# Shaping a minibinder for release factor glutamine methyltransferase

The target is release factor glutamine methyltransferase from Bacillota, possibly a single domain of it: MVIKELLLKGSGLLKQNPNSNPSLESQVILAKLMNVDKSFLFAHIESEVEEELEDRYLSFIEKRKNGYPLQYLLGEVEFFGYKFKVREGVLIPRADTEILVSYVINYINKNNLDNYRLLEIGVGSGAIILSIAKNCPNGKLIGIDISEEALIIAKENQDNLSISNVTMFKSDLFEIFLNKPNKEEFDIIVSNPPYIDEEEMKKLQKEVLYEPQIALSGGVDGLMYYKRISLSARDFLKSGGMLAFEIGLTQGASVRDILYDFGYRDISIIKDLEQRDRVVVAYKD

The starting binder has 63 residues: QVTEEEDRALFEAMMRQLRKLKAKFDAGEPMTEGEERLYLKLLRAYKRYVRSGRKVPIYDLLR

Modelled complex:
């Protein structure tokens, strides 16, 4: 088939997925597989496509029609103005997570934190930690994740962005830091932990189910990791250090109460542009 | 309901903090207001856990 015919067929099939933009997505999928930009497609709209590439295109269209994430087909997503590689095994970065990144960058700049030390717990693709590192290059950042697959992808993204001030390790939360002779202390600890409760996990859309459940599930009430992280973070935060979380839309009061009970002070809830609770920030005394 | 393994991980994190705070309290070292709140919260949760014969999950006691 020629490019024009493939775009029409792909767009027609994608109309069956209400979460798609059929015209745009058919174009970006074909351009990806041909390793060209979209302008090439329209400049050569009557050109024949090789049968093997045509078969791959239609296979990707069928996956997308049935709910497979576009970002996994493309192998990348834009986050905070940067391209991040993504594939099965990591959470696809959400646009609302940029609020956490912006808050931390502004905090670093407002307080003139040269040579800051930052820990991210659950780096995933590296979207948060690498965006901070790129914007605030004078610090030293450590990222951890329990998933080897996530760390491989995050390292690829670190290399692609030419970031040299981030080091990443496999760990279940703080385990790599426990019982060490030299205690690590951080100015800032950040996390977007899994926070979906068991009831909400049962209701997830098909598209979300292609993402790793370990990156989504926050235990029975969605608060397990907030409790575990905030308890242990007290050993690894400097006095006056900041703990910052992304939260689920209904978790603001619950996470604030956990942080208060666990001895944190100056606890704030930050809202997104739709006035929904999105980030909780607290300070070690 | 939380699994036994999940509750055990939370219990271990709780006990690390409780032992550290208790040692500080017993030594007479100054404690911040936040450290005092945490110490009392964890101490109460631990006592309730033991009194229940370790049958009530720590997860529920730390709500």
């Amino acid at each position: 088939m020629v490019i024009k015919e493939l775009l029409l067929k792909g767009s027609g099939l994608l109309k069956q997925n209400p979460n798609s933009n059929p015209s745009l997505e058919s174009q970006v999928i074909l351009a990806k597989l041909m390793n060209v930009d979209k302008s090439f497609l329209f400049a050569h709209i009557e050109s024949e496509v090789e049968e093997e590439l045509e078969d791959r295109y239609l296979s990707f269209i069928e996956k997308r029609k049935n709910g497979y994430p576009l970002q996994y087909l493309l192998g990348e997503v834009e986050f905070f103005g940067y391209k991040f590689k993504v594939r099965e095994g990591v959470l696809i970065p959400r646009a609302d997570t940029e609020i956490l990144v912006s808050y931390v960058i502004n905090y670093i700049n407002k307080n003139n934190l040269d040579n800051y030390r930052l820990l991210e717990i659950g780096v995933g693709s590296g979207a948060i930690i690498l965006s901070i590192a790129k914007n605030c290059p004078n610090g030293k950042l450590i990222g951890i994740d329990i998933s080897e697959e996530a760390l491989i992808i995050a390292k690829e993204n670190q290399d692609n962005l030419s970031i040299s001030n981030v080091t990443m390790f496999k760990s279940d939360l703080f385990e790599i830091f426990l019982n060490k002779p030299n205690k690590e202390e951080f100015d800032i600890i950040v996390s977007n932990p899994p926070y979906i409760d068991e009831e909400e996990m049962k209701k997830l859309q098909k598209e979300v189910l292609y993402e790793p459940q370990i990156a989504l599930s926050g235990g029975v009430d969605g608060l397990m990791y907030y409790k575990r992280i905030s308890l242990s973070a007290r050993d690894f935060l400097k006095s006056g250090g900041m703990l910052a979380f992304e939260i689920g839309l209904t978790q603001g009061a619950s996470v604030r109460d956990i942080l208060y009970d666990f001895g944190y002070r100056d606890i704030s809830i930050i809202k997104d542009l739709e006035q929904r609770d999105r980030v909780v920030v607290a300070y070690k005394d | 309901q939380v699994t036994e393994e999940e509750d055990r991980a939370l219990f271990e994190a709780m006990m690390r903090q409780l032992r550290k705070l208790k040692a500080k309290f017993d030594a007479g070292e100054p404690m911040t207001e936040g450290e005092e709140r945490l110490y009392l919260k964890l101490l109460r949760a631990y006592k309730r856990y033991v009194r229940s014969g370790r049958k009530v999950p720590i997860y529920d006691l730390l709500r």

The site is largely helical. Target residues M224, L231, Y260 and F262 offer nonpolar surface among the charged K227, R228, R234, D235 and D261, while loops contribute D221 and D285. The binder meets this surface with three helices.

Every structure and outcome here is computed, so statements about binding are predictions from a modelled interface, not measurements. Each variant is made from the baseline, the best design so far, and compared with it. Mutations carry forward only when their variant becomes the baseline.

## Where helices 1 and 2 meet the target

Variant 1 changes R to K at position 37 and K to Q at position 41. Binder R37 lies against target Y260 and hydrogen-bonds to the backbone of Y260 and Y264, while binder K41 forms a salt bridge with target D261. The pair is predicted to destabilize the complex, and the binder cannot be placed reliably. Lysine may not reproduce arginine's hydrogen bonds, and glutamine cannot form a salt bridge, so either could be responsible.

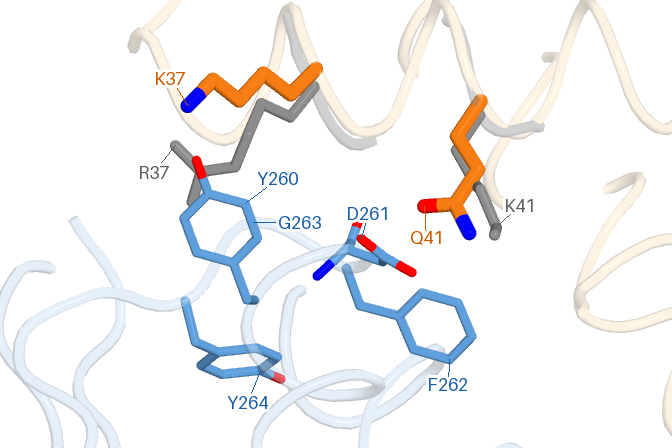
R to K at 37 and K to Q at 41, overlaid on the baseline pose near target Y260, D261 and Y264, with old side chains gray, new ones orange and target residues blue. Only one of the repeated predictions is pictured each time, with dashes for its possible hydrogen bonds; some don't hold up in repeat predictions, and the text doesn't count them.

Variant 2 changes L to F at position 10 and Q to A at position 17. Binder L10 rests against target R228, and Q17 contacts target L231 and hydrogen-bonds to D235. By the model, this variant is far less likely to bind. No dependable arrangement emerges. Alanine cannot keep the hydrogen bond, and phenylalanine may crowd the space that leucine fills.

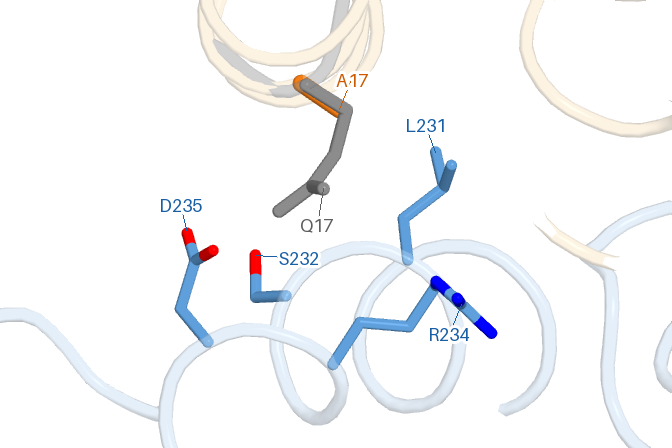
Q to A at 17, overlaid on the baseline pose near target L231 and D235.

Variant 3 changes Q to M at position 1 and E to Q at position 6. Binder Q1 grazes target E198 and V220, while E6 lies against target M224. The prediction is a strongly destabilized complex of uncertain geometry. Glutamine keeps glutamate's shape, so the lost charge may matter, though a contribution from position 1 cannot be excluded.

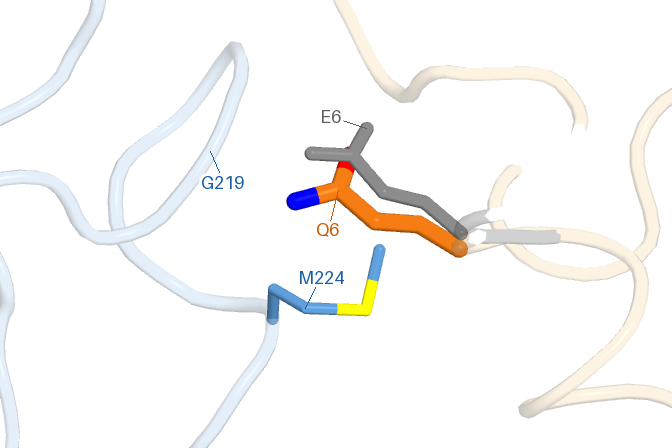
E to Q at 6, overlaid on the baseline pose near target G219 and M224.

Variant 4 changes only E to M at position 6, beside target M224. This mutation is predicted to destabilize the complex, leaving its contacts unresolved. Both replacements at this position remove a negative charge, which suggests the carboxylate is useful. The contact with M224 does not explain why.

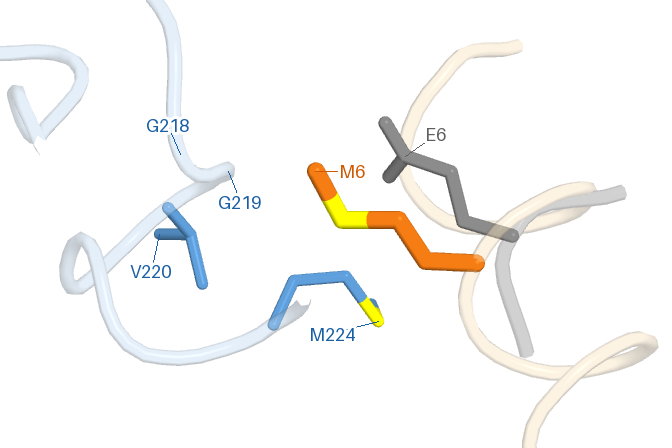
E to M at 6, overlaid on the baseline pose near target V220 and M224.

Variant 5 changes E to D at position 35 and R to I at position 37. Binder E35 brushes target R234 and D285, and R37 bonds to the target backbone at Y260 and Y264. Binding becomes far less likely in the model, which finds no convincing placement. Isoleucine's side chain cannot donate hydrogen bonds, a plausible cause, but shortening the acid at position 35 may also contribute.

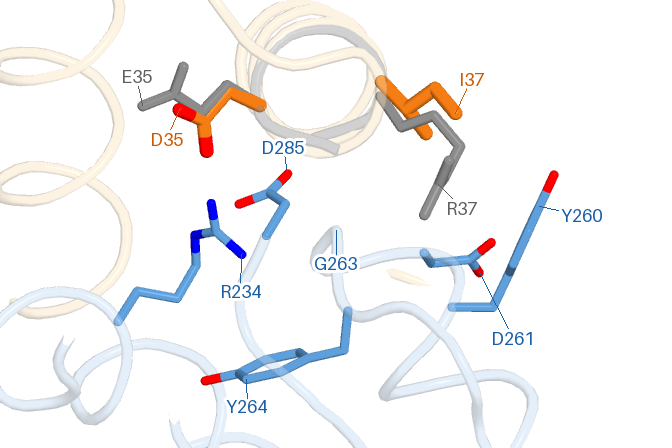
R to I at 37 and E to D at 35, overlaid on the baseline pose near target R234, Y260, Y264 and D285.

## Beside target L231

Variant 6 changes M to E at position 14, where the methionine makes only glancing contact with target L231. The model rates it less likely to bind and leaves its position unsettled. A carboxylate probably pays a penalty for shedding water beside a nonpolar side chain.

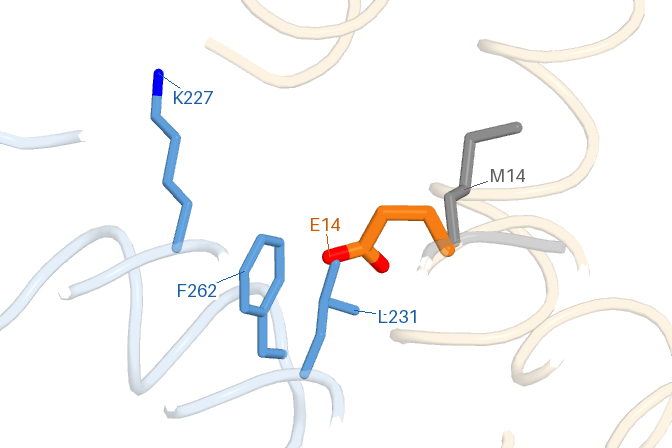
M to E at 14, overlaid on the baseline pose near target K227, L231 and F262.

Variant 7 changes M to F at position 14, at the same light contact with target L231. It is predicted to stabilize the complex and becomes the baseline. F14 still only skims L231, so new contacts do not explain the gain. The rigid, nonpolar ring may fill space better or steady the binder's own helices.

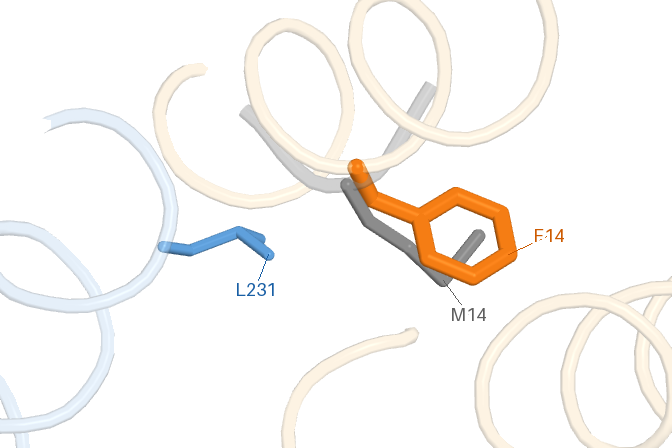
M to F at 14, beside target L231.

## Around target D285 and the interface rim

Variant 8 changes E to Q at position 35, which lightly contacts target R234 and D285. A large destabilization is predicted. Q35 keeps the same faint contacts, but the backbone of binder G34 loses its hydrogen bond to target D285, while binder Q17 gains one to the backbone of target L231. The glutamate may help position helix 2 through attraction to R234. That would also fit variant 5, where aspartate keeps the charge but has less reach.

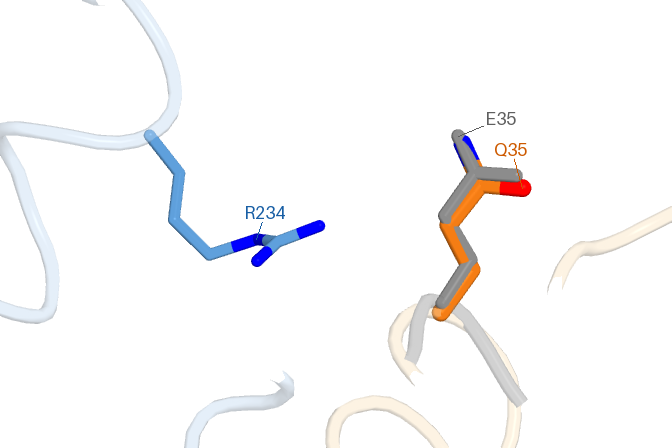
E to Q at 35, beside target R234.

Variant 9 changes E to R at position 33 and L to V at position 62. Binder E33 just reaches target D285, and L62 just reaches target K227. The variant is far less likely to bind, by the model, and has no well-defined placement. Such marginal contacts do not explain the loss. The charge reversal or valine's weaker helix preference might disturb the binder itself.

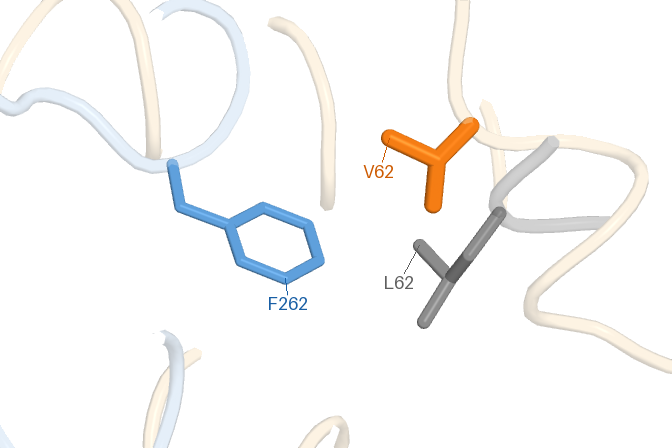
L to V at 62, shown with target F262.

Variant 10 changes A to F at position 13 and G to Y at position 34. Binder A13 grazes target L231 and S232, and the G34 backbone hydrogen-bonds to target D285. Together the mutations are predicted to destabilize the complex severely, and no trustworthy contacts emerge. Both put a large ring where a tiny residue approaches the target, so either may cause crowding.

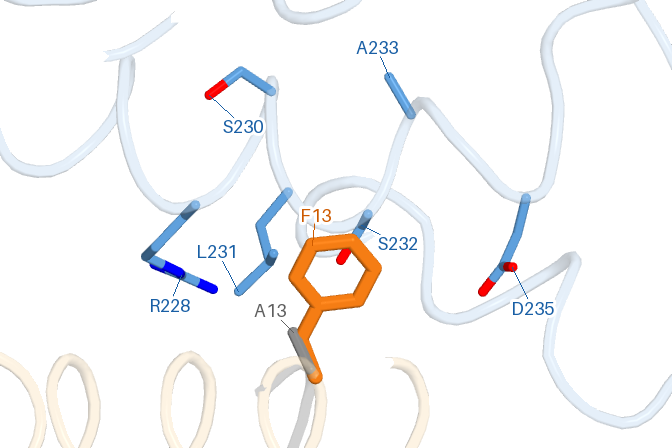
A to F at 13, overlaid on the baseline pose near target R228, L231, S232 and D235.

## Around target K227

Variant 11 changes L to R at position 10. In the current baseline, this leucine lies against target K227 and R228. Modelled binding becomes far less likely, with no clear docking arrangement. Leucine can nestle against the hydrocarbon stems of these basic residues, whereas arginine probably repels their charged tips. Like the phenylalanine in variant 2, it may also be too large.

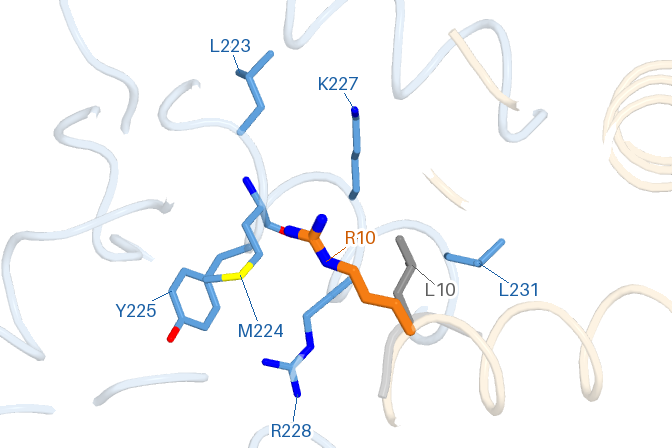
L to R at 10, overlaid on the baseline pose near target M224, K227 and R228.

Variant 12 changes K to E at position 41 and Y to F at position 59. Binder K41 pairs with target D261, while Y59 hydrogen-bonds to target D221 and presses against D221, M224 and K227. The complex is predicted to be much less stable, and its geometry is unresolved. E41 would face a like charge and F59 lacks the hydrogen-bonding hydroxyl, but their effects cannot be separated.

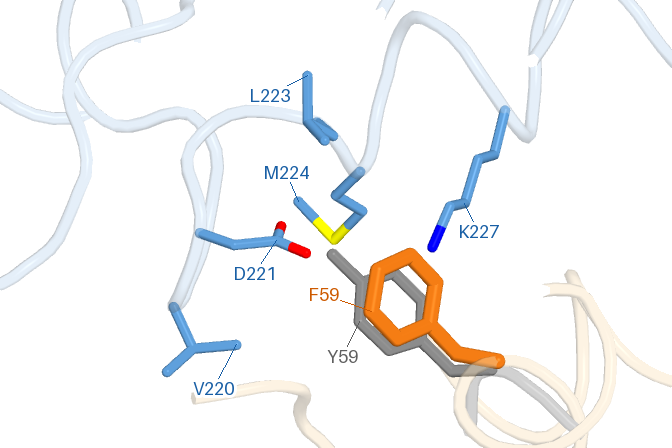
Y to F at 59, overlaid on the baseline pose near target D221, M224 and K227.

## Helix 2 beyond the contact face, and the middle of helix 1

Variant 13 changes L to N at position 40 and V to I at position 50. Neither original residue contacts the target consistently. The model finds this variant more likely to bind, and both mutations join F14 in the baseline. N40 and I50 also lack lasting target contacts, so the interface offers no explanation. An indirect effect on helix 2 is possible.

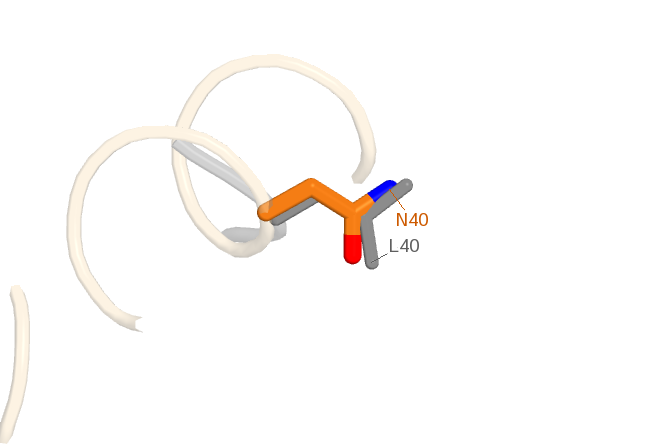
L to N at 40, with no target residue near enough to show.

Variant 14 changes A to P at position 13 and R to E at position 51. Binder A13 brushes target L231 and S232, while R51 has no regular target partner. The pair is predicted to stabilize the complex, and both enter the baseline. P13 now sits against target L231, binder R16 gains a salt bridge to target D235, and E51 has no persistent contact. Proline usually disrupts a helix, but here its compact ring or a local bend may improve the fit where phenylalanine would be too bulky. Neither mutation is tested alone, so the credit remains unassigned.

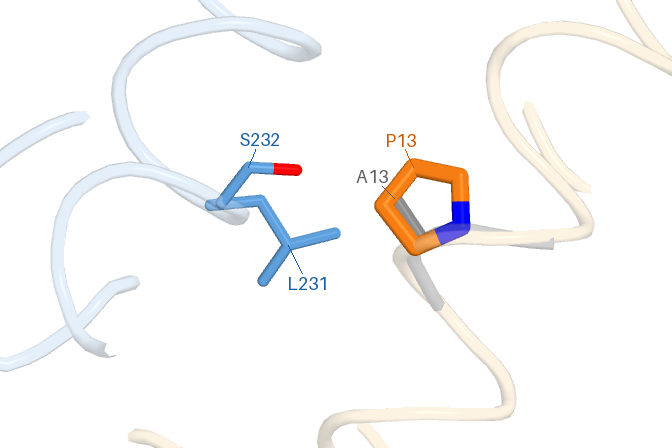
A to P at 13, beside target L231 and S232.

## Helix 3 and target D221

Variant 15 changes K to Q at position 41 and Y to N at position 59. Binder K41 bridges to target D261. Binder Y59 retains its contacts with target D221, M224 and K227, and now also hydrogen-bonds to the M224 backbone. By the model, binding is far less likely, and the binder has no settled position. Glutamine gives up the salt bridge, and asparagine is probably too short to cover tyrosine's surface. Either loss could matter.

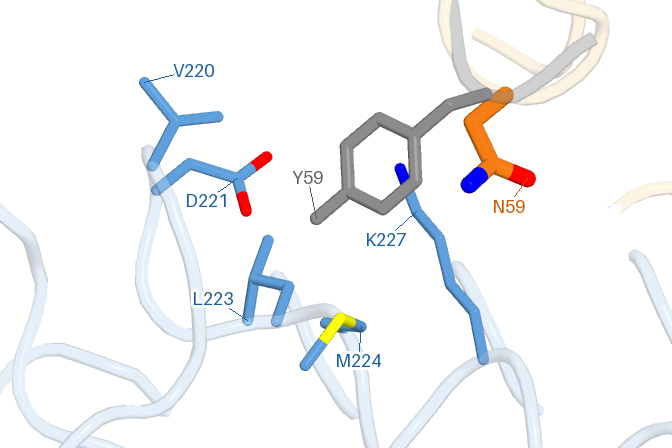
Y to N at 59, overlaid on the baseline pose near target D221, M224 and K227.

Variant 16 changes F to W at position 14 and Y to R at position 59. Binder F14 skims target L231, and Y59 occupies the target patch formed by D221, M224 and K227. These mutations are predicted to destabilize the complex greatly, leaving no reliable structure to inspect. Tryptophan may overfill its space, or arginine may fit poorly, since it removes the aromatic ring and brings positive charge near K227.

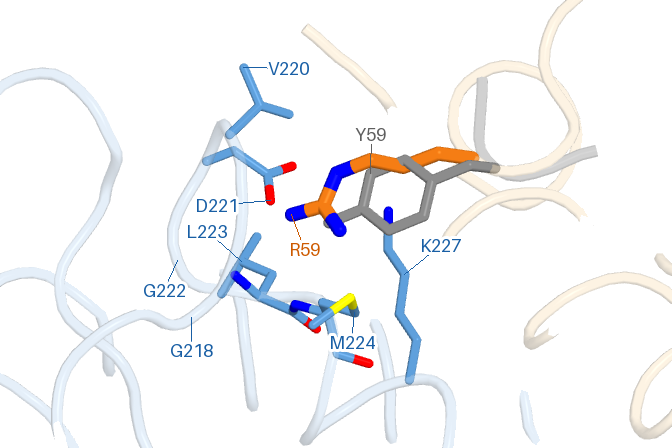
Y to R at 59, overlaid on the baseline pose near target D221, M224 and K227.

## The whole interface

The best design is variant 14, which the model rates far more likely to bind than the start. It carries A to P at position 13, M to F at position 14, L to N at position 40, V to I at position 50 and R to E at position 51.

Its sequence is: QVTEEEDRALFEPFMRQLRKLKAKFDAGEPMTEGEERLYNKLLRAYKRYIESGRKVPIYDLLR

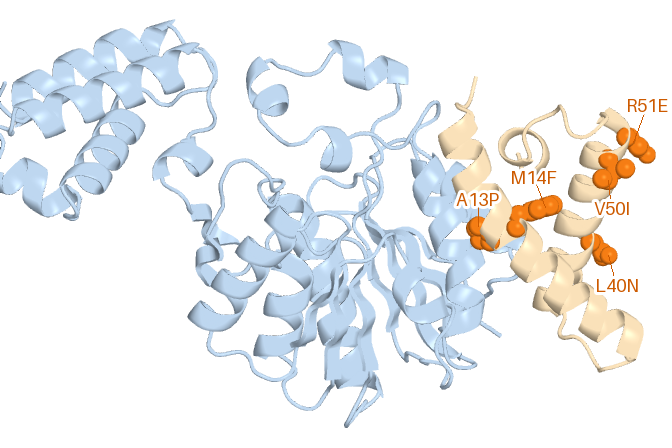
The final complex, with the target pale blue, the binder pale orange and side chains that differ from the start as orange spheres.

In this confidently modelled interface, the predictions favor nonpolar contacts bordered by specific polar ones. Binder P13, Q17 and L38 gather around target L231, with the nonpolar F14 at the margin, and L38 also meets target R234 and F262. Binder R16, Q17 and K20 offer positive charges or hydrogen bonds to target D235. Position 10 appears to want a moderate, uncharged side chain against target K227 and R228.

Elsewhere, the predictions favor keeping binder R37 for the target backbone at Y260 and Y264, K41 for target D261, T32 and a small G34 for target D285, and the ring and hydroxyl of Y59 for target D221, M224 and K227. These preferences rest on modelled contacts and paired mutations, so their individual weights are uncertain.

The single mutations give the clearest warnings. The predictions favor avoiding arginine at position 10 and glutamate at position 14, and keeping the glutamates at positions 6 and 35, however modest their contacts look.